# Replacing residues in an antibody against a DUF4279 protein

The starting design is an antibody Fv, paired heavy-chain and light-chain variable domains, with no reliably predicted position on its target, a DUF4279 domain-containing protein from Bacteroidota. All structures and outcomes here are computed by prediction, not measured in an assay.

Target: MIEIDTHKVSLKFFDFDCLPDELTKELGLEPTRTALKGQEYYIGPENKRVKKTWKWNFWEHQITIVKKDFWIGNQIDDYIDQVIKPRQENIKNITSKCQSEFSIVQYLYDGCNPGLHFKSNRLKIIADIGAEIDIDIYVLGSEQIENKKRKNNEPQHNVYQTLLRSGLGIHAARC

Starting design: VH: EVQLEQSGAELMKPGASVKISCKATGYPFTLAYIEWIKQRPGHSLEWIGEIYLGDLQPYYNEKVKGKVTFTADASSNTAYMQLSSLTSEDSAVYYCARTDPNGRYWGQGTTLTVSS VL: DIELTQSPATLSVTPGDSVSLSCRASQSVVFSLHWYQQKSHESPRLLIKYASNLESGIPSRFSGSGSGTDFTLSINSVETEDFGVYFCQQRNRRPYTFGGGTKLDIK

This is the structural model for those sequences.
Amino acid sequence: MIEIDTHKVSLKFFDFDCLPDELTKELGLEPTRTALKGQEYYIGPENKRVKKTWKWNFWEHQITIVKKDFWIGNQIDDYIDQVIKPRQENIKNITSKCQSEFSIVQYLYDGCNPGLHFKSNRLKIIADIGAEIDIDIYVLGSEQIENKKRKNNEPQHNVYQTLLRSGLGIHAARC
Amino acid sequence: EVQLEQSGAELMKPGASVKISCKATGYPFTLAYIEWIKQRPGHSLEWIGEIYLGDLQPYYNEKVKGKVTFTADASSNTAYMQLSSLTSEDSAVYYCARTDPNGRYWGQGTTLTVSS
Amino acid sequence: DIELTQSPATLSVTPGDSVSLSCRASQSVVFSLHWYQQKSHESPRLLIKYASNLESGIPSRFSGSGSGTDFTLSINSVETEDFGVYFCQQRNRRPYTFGGGTKLDIK
Repeated sequence: MIEIDTHKVSLKFFDFDCLPDELTKELGLEPTRTALKGQEYYIGPENKRVKKTWKWNFWEHQITIVKKDFWIGNQIDDYIDQVIKPRQENIKNITSKCQSEFSIVQYLYDGCNPGLHFKSNRLKIIADIGAEIDIDIYVLGSEQIENKKRKNNEPQHNVYQTLLRSGLGIHAARC
Repeated sequence: EVQLEQSGAELMKPGASVKISCKATGYPFTLAYIEWIKQRPGHSLEWIGEIYLGDLQPYYNEKVKGKVTFTADASSNTAYMQLSSLTSEDSAVYYCARTDPNGRYWGQGTTLTVSS
Repeated sequence: DIELTQSPATLSVTPGDSVSLSCRASQSVVFSLHWYQQKSHESPRLLIKYASNLESGIPSRFSGSGSGTDFTLSINSVETEDFGVYFCQQRNRRPYTFGGGTKLDIK
């Protein structure tokens, strides 16, 4: 299997009282994942699945980029400008009543770190809608990343330890 | 504004293959879905499937699995649908549609006629 | 697959009349029901998203209502440009199926 850097960009809402579908209708934006508080789900491989329960109502719209010829900064800018900005007032209304994150997750194979850059006008948009920014970066070996792609794409808590094992490679490559 | 231009009408013989293109112009959101819809004369619309431009993963309606193949070229903003082993049942107008958070845009349609 | 049943198949009206078109799903699609207009020799045009959200540029005489399995498209005071075929589509579960259509004809 060819391993390619993968980037995920999401708008998330947590701990709201209404049904997730009401957020979909208000935003006019189809979510990629929703959940209800108390809903059960499983993680891990089929022979070691662990049952978990959602702690809150959850709504997420996520884009995934698996192309080497795209600059991730342009895609993040496009997401803010074309998904978030047109919906600012609707998102503000939602976030007045719940928690929200603008989330970036990166799975990087060769220590090639493209960096992240935000112009001040876009940072203002994120702040004005009442969302926090959450960033997870995985600089991982091919087997660990491959297993994670098969296991529902949730980030693992070992990102810090992976970066430490990479050593001086954090600044080694500019893509 | 986003516009979709499809390739022209096709007249094909049974057993052949055909490739229909769908090109987006304007400033489309690059991480969209390209959907394909079939409409036979006097019939409703039939959703064939889609391809996500972010990872180029296709999804096919089970009823057309093995009949169609979706591809896309992000650098040219063009998506393709290939139909194989054509029969008269494949005669229809085929639409592409581009779905992103800001809208759902339709191409003009491509008429395919399969004549024995 | 989720089946959508539209009724009536044909509806003949005079301009100025108000009409309602029905779409019923074989199982719940919650709010993920969308309405299209198709005129002769044209591609479909999106009218309404998520049961009731009017698409930009669509006249306010169009409205939608419903949730779950029963949905209605309403046209208040039909104009001559409104004649054509109307389709509903569910997008709750792949494949994103369409209804059989309702033809709106001049009486």

Numbering runs sequentially along each chain. Each variant is built on and compared with the template, the best design so far.

## Heavy-chain Leu31, light-chain Tyr50 and Arg91

Problem: Heavy-chain leucine 31 goes to methionine, light-chain tyrosine 50 to aspartate and light-chain arginine 91 to tyrosine. These loop residues have no known contacts. How should the variant rank in predicted binding?

Solution: Below the template. Its placement remains uncertain, so contacts cannot explain why.

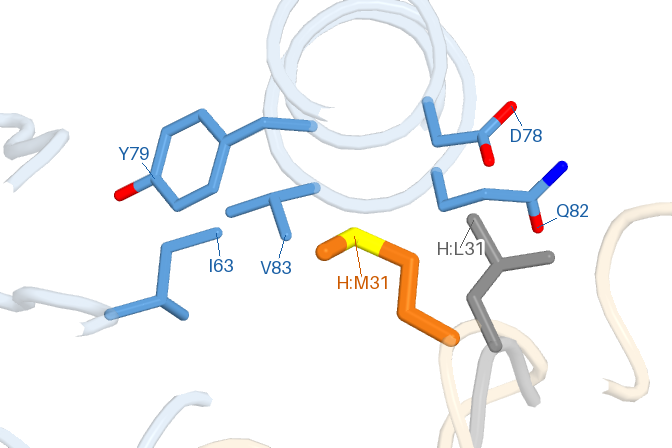
Heavy-chain leucine 31 to methionine near target Tyr79 and Gln82, with the old binder overlaid on the new pose (old side chain gray, new orange, target blue). These views use one predicted model apiece and draw its polar contacts as dashes; the text goes by what most predictions agree on, which may be fewer bonds.

## Heavy-chain Phe29 and Asn102

Problem: Do heavy-chain phenylalanine 29 to leucine (CDR-H1) and asparagine 102 to arginine (CDR-H3), both without established contacts, improve or spoil predicted binding?

Solution: They tend to spoil it. Again, no dependable pose offers a reason.

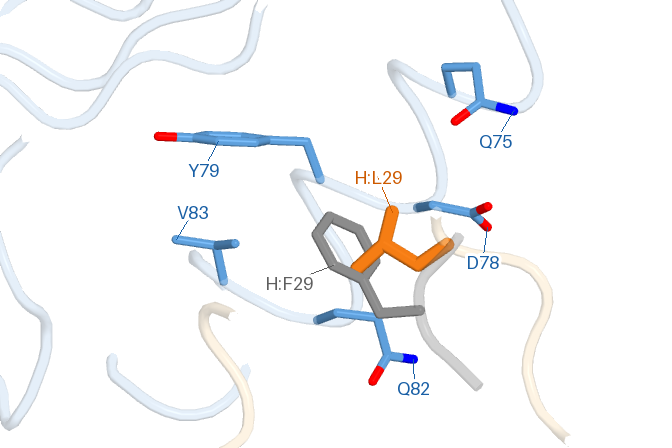
Heavy-chain phenylalanine 29 to leucine near target Asp78 and Gln82.

## Heavy-chain Pro28 and Asp100

Problem: Heavy-chain proline 28 goes to histidine (CDR-H1) and aspartate 100 to glutamate (CDR-H3), neither with known partners. How does predicted binding stack up?

Solution: Far ahead, and this becomes the template. The antibody now has a defined pose, though neither new residue consistently touches the target. One or both may reshape the loops.

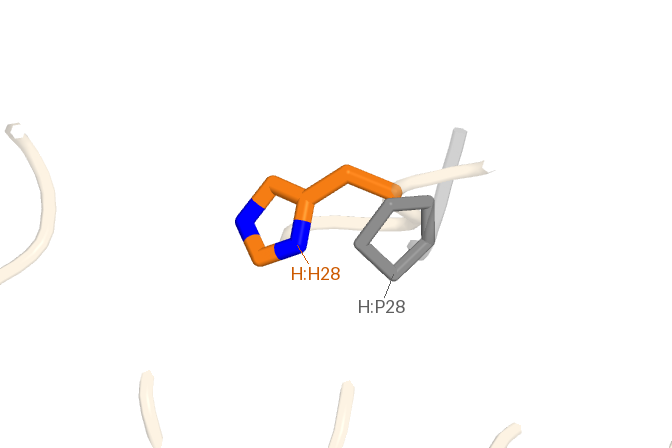
Heavy-chain proline 28 to histidine, with no target residue close enough to draw.

## Heavy-chain Tyr52

Problem: In CDR-H2, heavy-chain Tyr52 grazes target strand residues Ile63 and Thr64. Where does tyrosine 52 to leucine rank in predicted binding?

Solution: Far below the template, and the pose becomes uncertain. Such light contact hardly explains this; tyrosine may support the loop's shape.

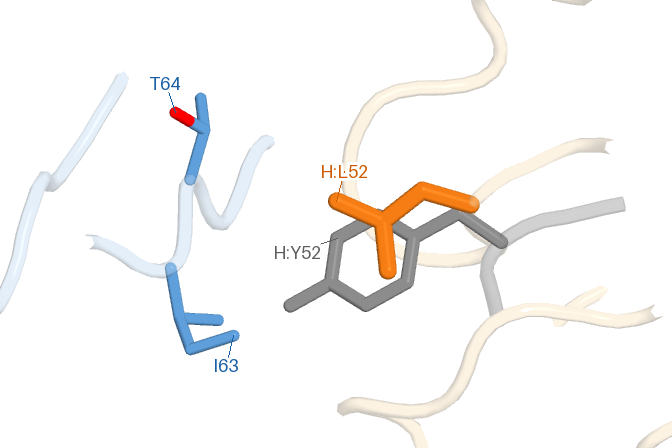
Heavy-chain tyrosine 52 to leucine near target Ile63 and Thr64.

## Heavy-chain Pro101 and light-chain Val30

Problem: Heavy-chain Pro101 rests against target Val83, its backbone hydrogen-bonding to target Arg87. Light-chain Val30 meets target Asp21. Do proline 101 to glycine and valine 30 to leucine help or harm predicted binding?

Solution: They harm it greatly, leaving no reliable pose. Glycine may loosen CDR-H3, or leucine may crowd CDR-L1.

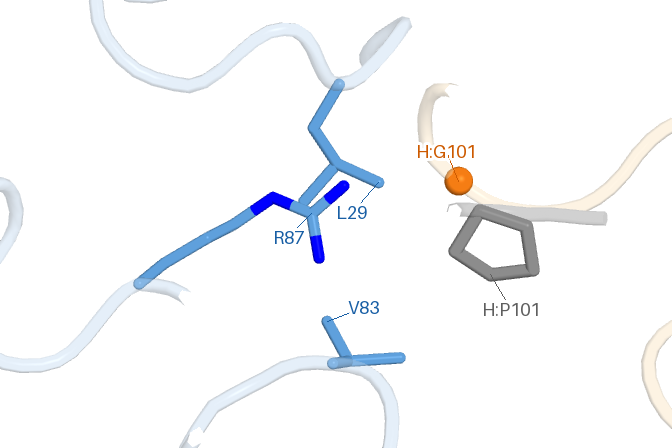
Heavy-chain proline 101 to glycine, overlaid on the earlier pose, near target Val83 and Arg87.

## Light-chain Asn53

Problem: In CDR-L2, light-chain Asn53 hydrogen-bonds to the backbone of target Lys25. How does asparagine 53 to leucine compare in predicted binding?

Solution: Behind the template. Leucine only brushes target Lys25 and Gly28. Light-chain Tyr50 gains target Leu29, but heavy-chain Phe29 loses target Asp78 and Gln82. A bulky nonpolar group may suit this polar spot poorly.

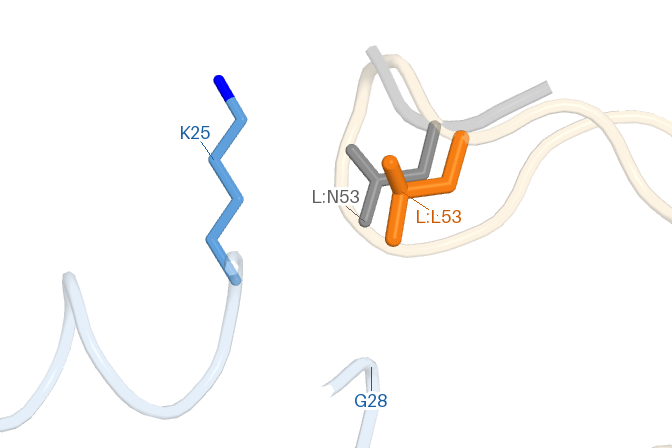
Light-chain asparagine 53 to leucine near target Lys25 and Gly28.

## Heavy-chain Tyr52 and Asp55, light-chain Ser52

Problem: Heavy-chain tyrosine 52 goes to phenylalanine, heavy-chain aspartate 55 to tyrosine and light-chain serine 52 to glutamine. The originals respectively skim target Ile63 and Thr64, contact target Val66 and hydrogen-bond to target Lys25. What is the predicted ranking?

Solution: Far below the template, with no settled pose. The fit along the target strand may suffer, but no single replacement can be blamed.

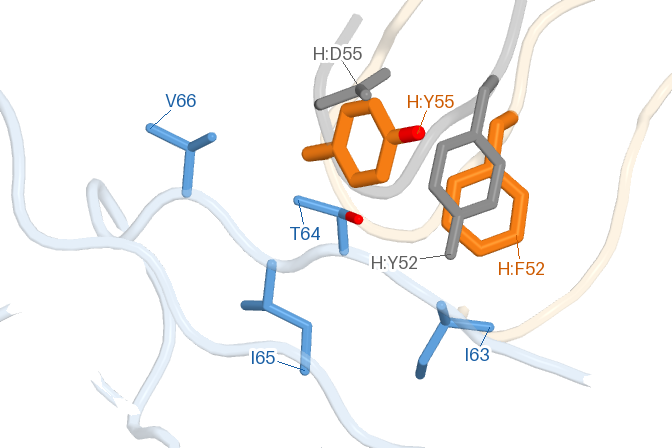
Heavy-chain tyrosine 52 to phenylalanine and aspartate 55 to tyrosine beside target Ile63 through Val66.

## Heavy-chain Tyr52 and light-chain Tyr50

Problem: Heavy-chain Tyr52 lightly touches the target strand. Light-chain Tyr50 lies against target Thr24 and Gly28 and hydrogen-bonds to target Glu30's side chain and backbone. Do tyrosine 52 to glutamate and tyrosine 50 to phenylalanine improve or spoil predicted binding?

Solution: They spoil it badly. Glutamate makes no lasting contact. Phenylalanine touches more target residues, adding Lys25 and Leu29, but lacks the hydroxyl for those hydrogen bonds. Either tyrosine's loss could be responsible.

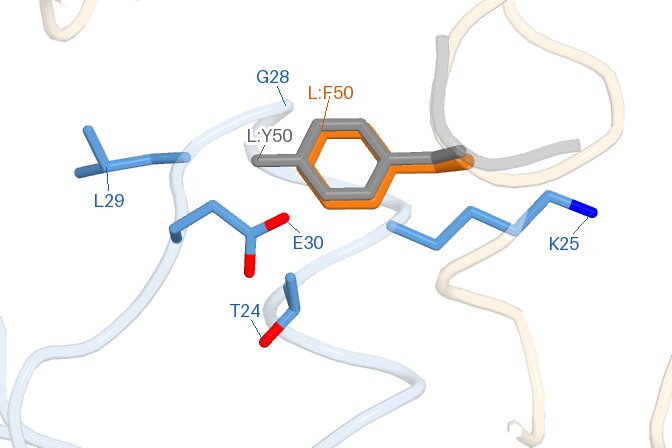
Light-chain tyrosine 50 to phenylalanine near target Thr24, Lys25 and Glu30.

## Light-chain Arg91

Problem: In CDR-L3, light-chain Arg91 just reaches target Glu30. How does arginine 91 to phenylalanine stack up in predicted binding?

Solution: Far behind, with an uncertain pose. Positive charge probably suits this acidic neighbor better than a neutral ring.

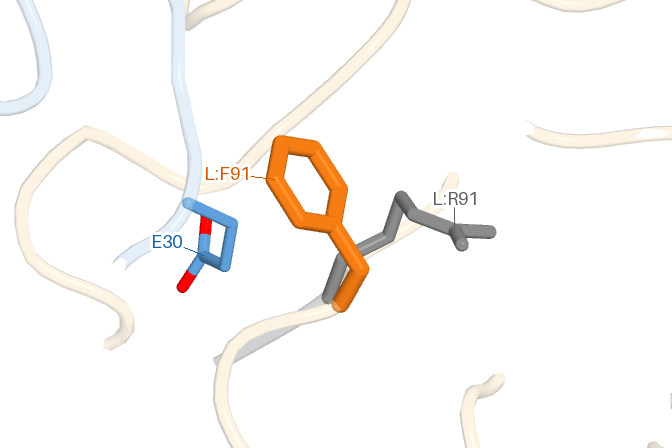
Light-chain arginine 91 to phenylalanine, overlaid on the earlier pose, near target Glu30.

## Heavy-chain Tyr33

Problem: Heavy-chain Tyr33, in CDR-H1, has no consistent target contact. How should tyrosine 33 to lysine rank in predicted binding?

Solution: Far above the template, which it replaces. Lysine has no consistent contact either, so the gain is unexplained and possibly indirect.

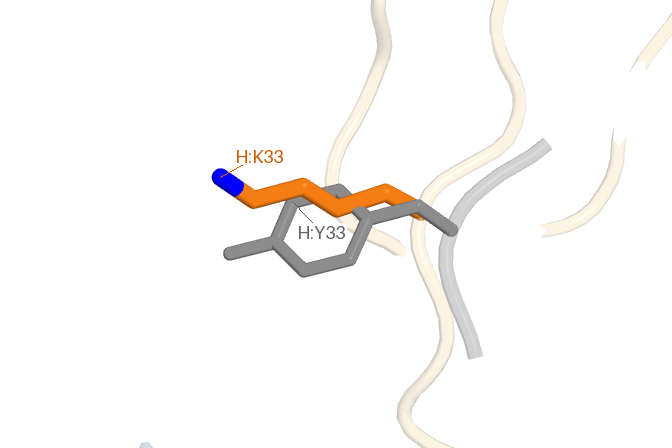
Heavy-chain tyrosine 33 to lysine, with no target residue close enough to draw.

## Heavy-chain Pro101 and Asn102

Problem: Heavy-chain Pro101 contacts target Val83 and Arg87, while heavy-chain Asn102 hydrogen-bonds to that arginine and target Gln82's backbone. Do proline 101 to arginine and asparagine 102 to aspartate help or harm predicted binding?

Solution: They harm it. The antibody sits differently, and neither new residue holds the target. The original pair probably helps anchor CDR-H3.

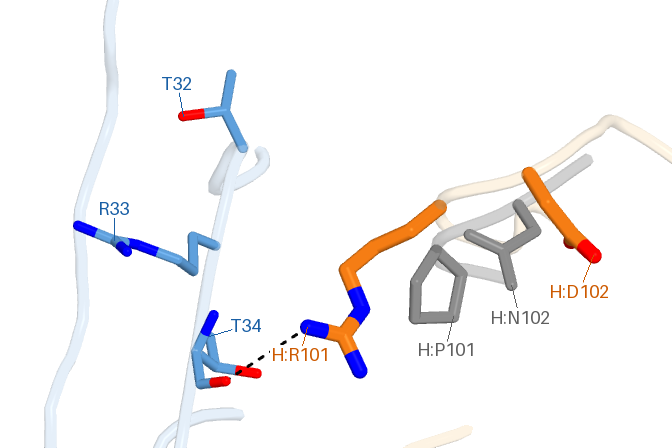
Heavy-chain proline 101 to arginine and asparagine 102 to aspartate near target Thr32 through Thr34, with the old binder overlaid on the new pose.

## Light-chain Tyr96

Problem: Light-chain Tyr96, in CDR-L3, has no regular target partner. How does tyrosine 96 to lysine compare in predicted binding?

Solution: Behind the template. Lysine merely grazes target Glu30, which does not explain the drop. Tyrosine may help the antibody's chains fit together.

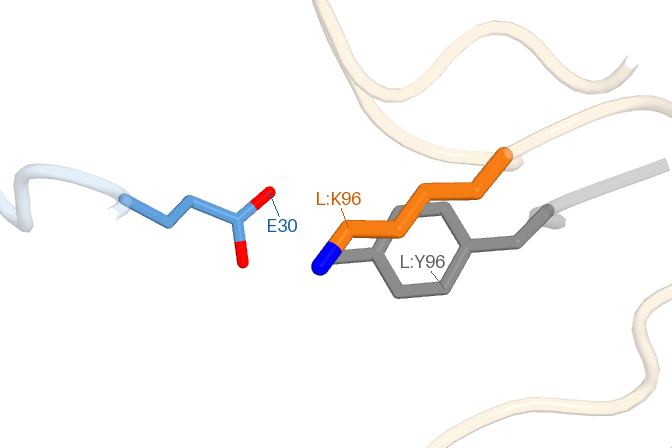
Light-chain tyrosine 96 to lysine near target Glu30.

## Heavy-chain Tyr27 and Pro101

Problem: Heavy-chain Tyr27 hydrogen-bonds to target helix residues Asp78 and Gln82, and heavy-chain Pro101 meets target Val83 and Arg87. Where do tyrosine 27 to lysine and proline 101 to phenylalanine rank in predicted binding?

Solution: Far below the template. Lysine loses hold, while phenylalanine keeps proline's contacts and adds target Leu29, His61 and Gln82. Heavy-chain Phe29 and Tyr52 lose contacts, so the added bulk may be shifting the loops.

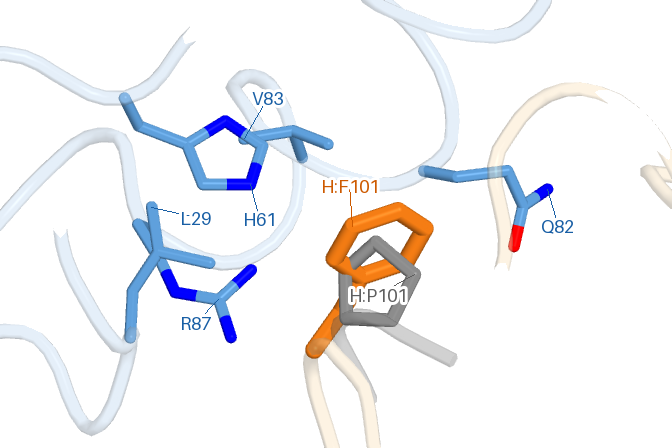
Heavy-chain proline 101 to phenylalanine near target Leu29, His61 and Val83.

## Heavy-chain Phe29, Thr30 and Leu31

Problem: Heavy-chain phenylalanine 29 goes to leucine, threonine 30 to aspartate and leucine 31 to tyrosine. The originals respectively contact target Asp78 and Gln82, skim target Gln75 and Asp78, and nestle against target Ile63, Ile65 and Gln75. Does predicted binding improve or suffer?

Solution: It suffers, and the pose changes. Of the three, only tyrosine reaches the target, brushing its Leu19, Asp21 and Leu36. The original loop likely fits better between helix and strand.

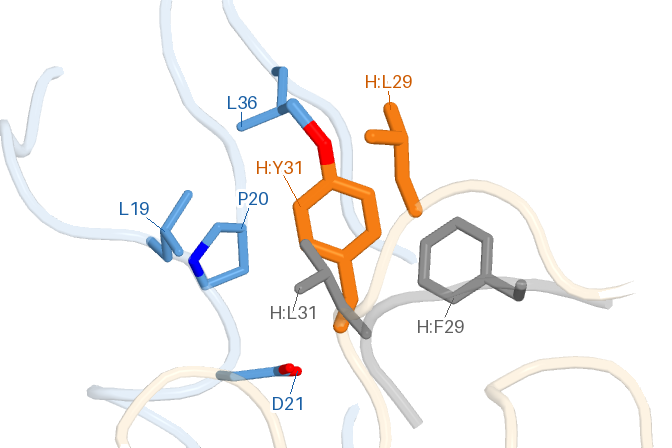
Heavy-chain leucine 31 to tyrosine and phenylalanine 29 to leucine near target Leu19 and Asp21, with the old binder overlaid on the new pose.

## Heavy-chain Gly54 and Pro101, light-chain Phe31

Problem: Heavy-chain glycine 54 goes to tyrosine, heavy-chain proline 101 to glycine and light-chain phenylalanine 31 to glutamine. The originals respectively pair backbones with target Val66, contact target Val83 and Arg87, and cover target Asp21, Glu22 and Lys25. How does predicted binding stack up?

Solution: Roughly level, and the template stays. In a different pose, tyrosine takes over phenylalanine's patch, while glutamine meets target Ile63 and hydrogen-bonds to target Thr64's backbone. Glycine has no steady partner. The new contacts may offset those lost.

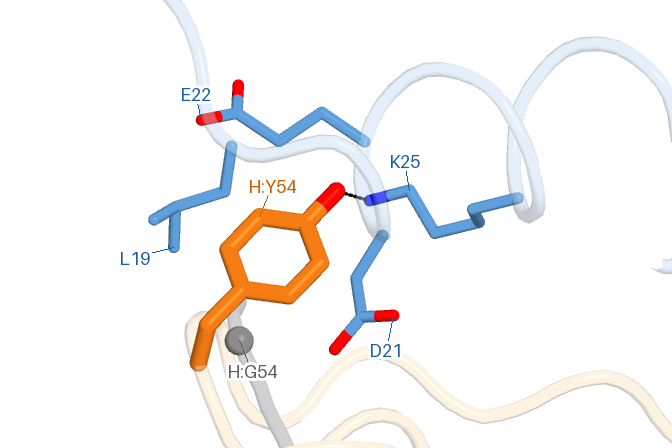
Heavy-chain glycine 54 to tyrosine near target Asp21, Glu22 and Lys25, with the old binder overlaid on the new pose.

## Heavy-chain Tyr27, light-chain Ser52 and Asn53

Problem: Heavy-chain Tyr27 hydrogen-bonds to target Asp78 and Gln82, and light-chain Ser52 and Asn53 to target Lys25. How should tyrosine 27 to leucine, serine 52 to aspartate and asparagine 53 to threonine rank in predicted binding?

Solution: Above the template, and all are kept. Aspartate forms a salt bridge with target Lys25, which threonine only skims. Leucine loses contact, and heavy-chain His28 takes over target Asp78 and Gln82 as heavy-chain Phe29 leaves them. The charge pairing plausibly helps, though it is not tested alone.

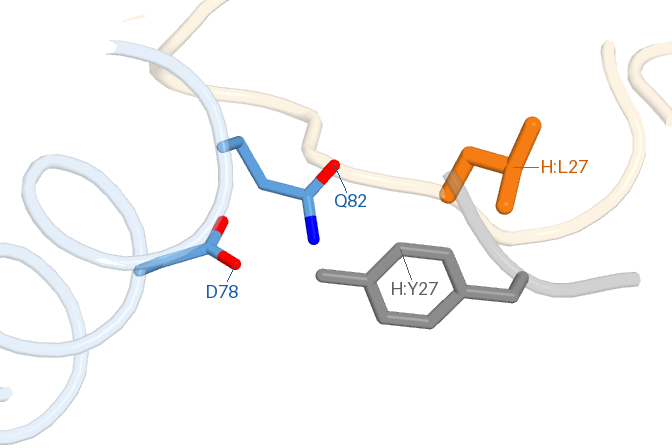
Heavy-chain tyrosine 27 to leucine near target Asp78 and Gln82.

## What this target wants

The best design carries heavy-chain Leu27, His28, Lys33 and Glu100 with light-chain Asp52 and Thr53. It has a confidently modelled interface and far better predicted binding than the start.

Final design: VH: EVQLEQSGAELMKPGASVKISCKATGLHFTLAKIEWIKQRPGHSLEWIGEIYLGDLQPYYNEKVKGKVTFTADASSNTAYMQLSSLTSEDSAVYYCARTEPNGRYWGQGTTLTVSS VL: DIELTQSPATLSVTPGDSVSLSCRASQSVVFSLHWYQQKSHESPRLLIKYADTLESGIPSRFSGSGSGTDFTLSINSVETEDFGVYFCQQRNRRPYTFGGGTKLDIK

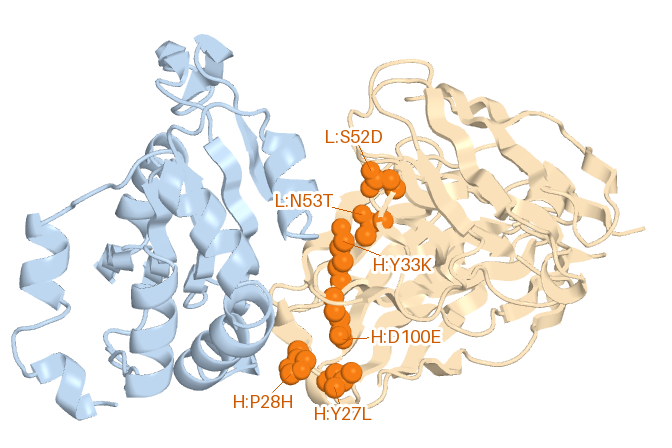
The final complex, target pale blue and binder pale orange, with side chains changed from the start as orange spheres.

The predictions favor a polar heavy-chain His28 at target Asp78, with heavy-chain Phe29, Thr30 and Leu31 fitting against target Phe70, Ile65 and Ile63, respectively. Heavy-chain Gly54 and Asp55 pair backbones with the target strand, while compact heavy-chain Pro101 and polar Asn102 hold target Val83 and Arg87.

They also favor complementary charges: light-chain Asp52 for target Lys25, and light-chain Arg91 and heavy-chain Arg104 for target Glu30. Aromatic light-chain Phe31 and Tyr50 cover the target helix around Lys25.

The predictions argue against replacing heavy-chain Tyr52 or light-chain Arg91, and against leucine at light-chain 53 or lysine at light-chain 96. Extra contacts alone do not ensure a better prediction, while residues without steady contacts, such as heavy-chain Lys33, can matter greatly.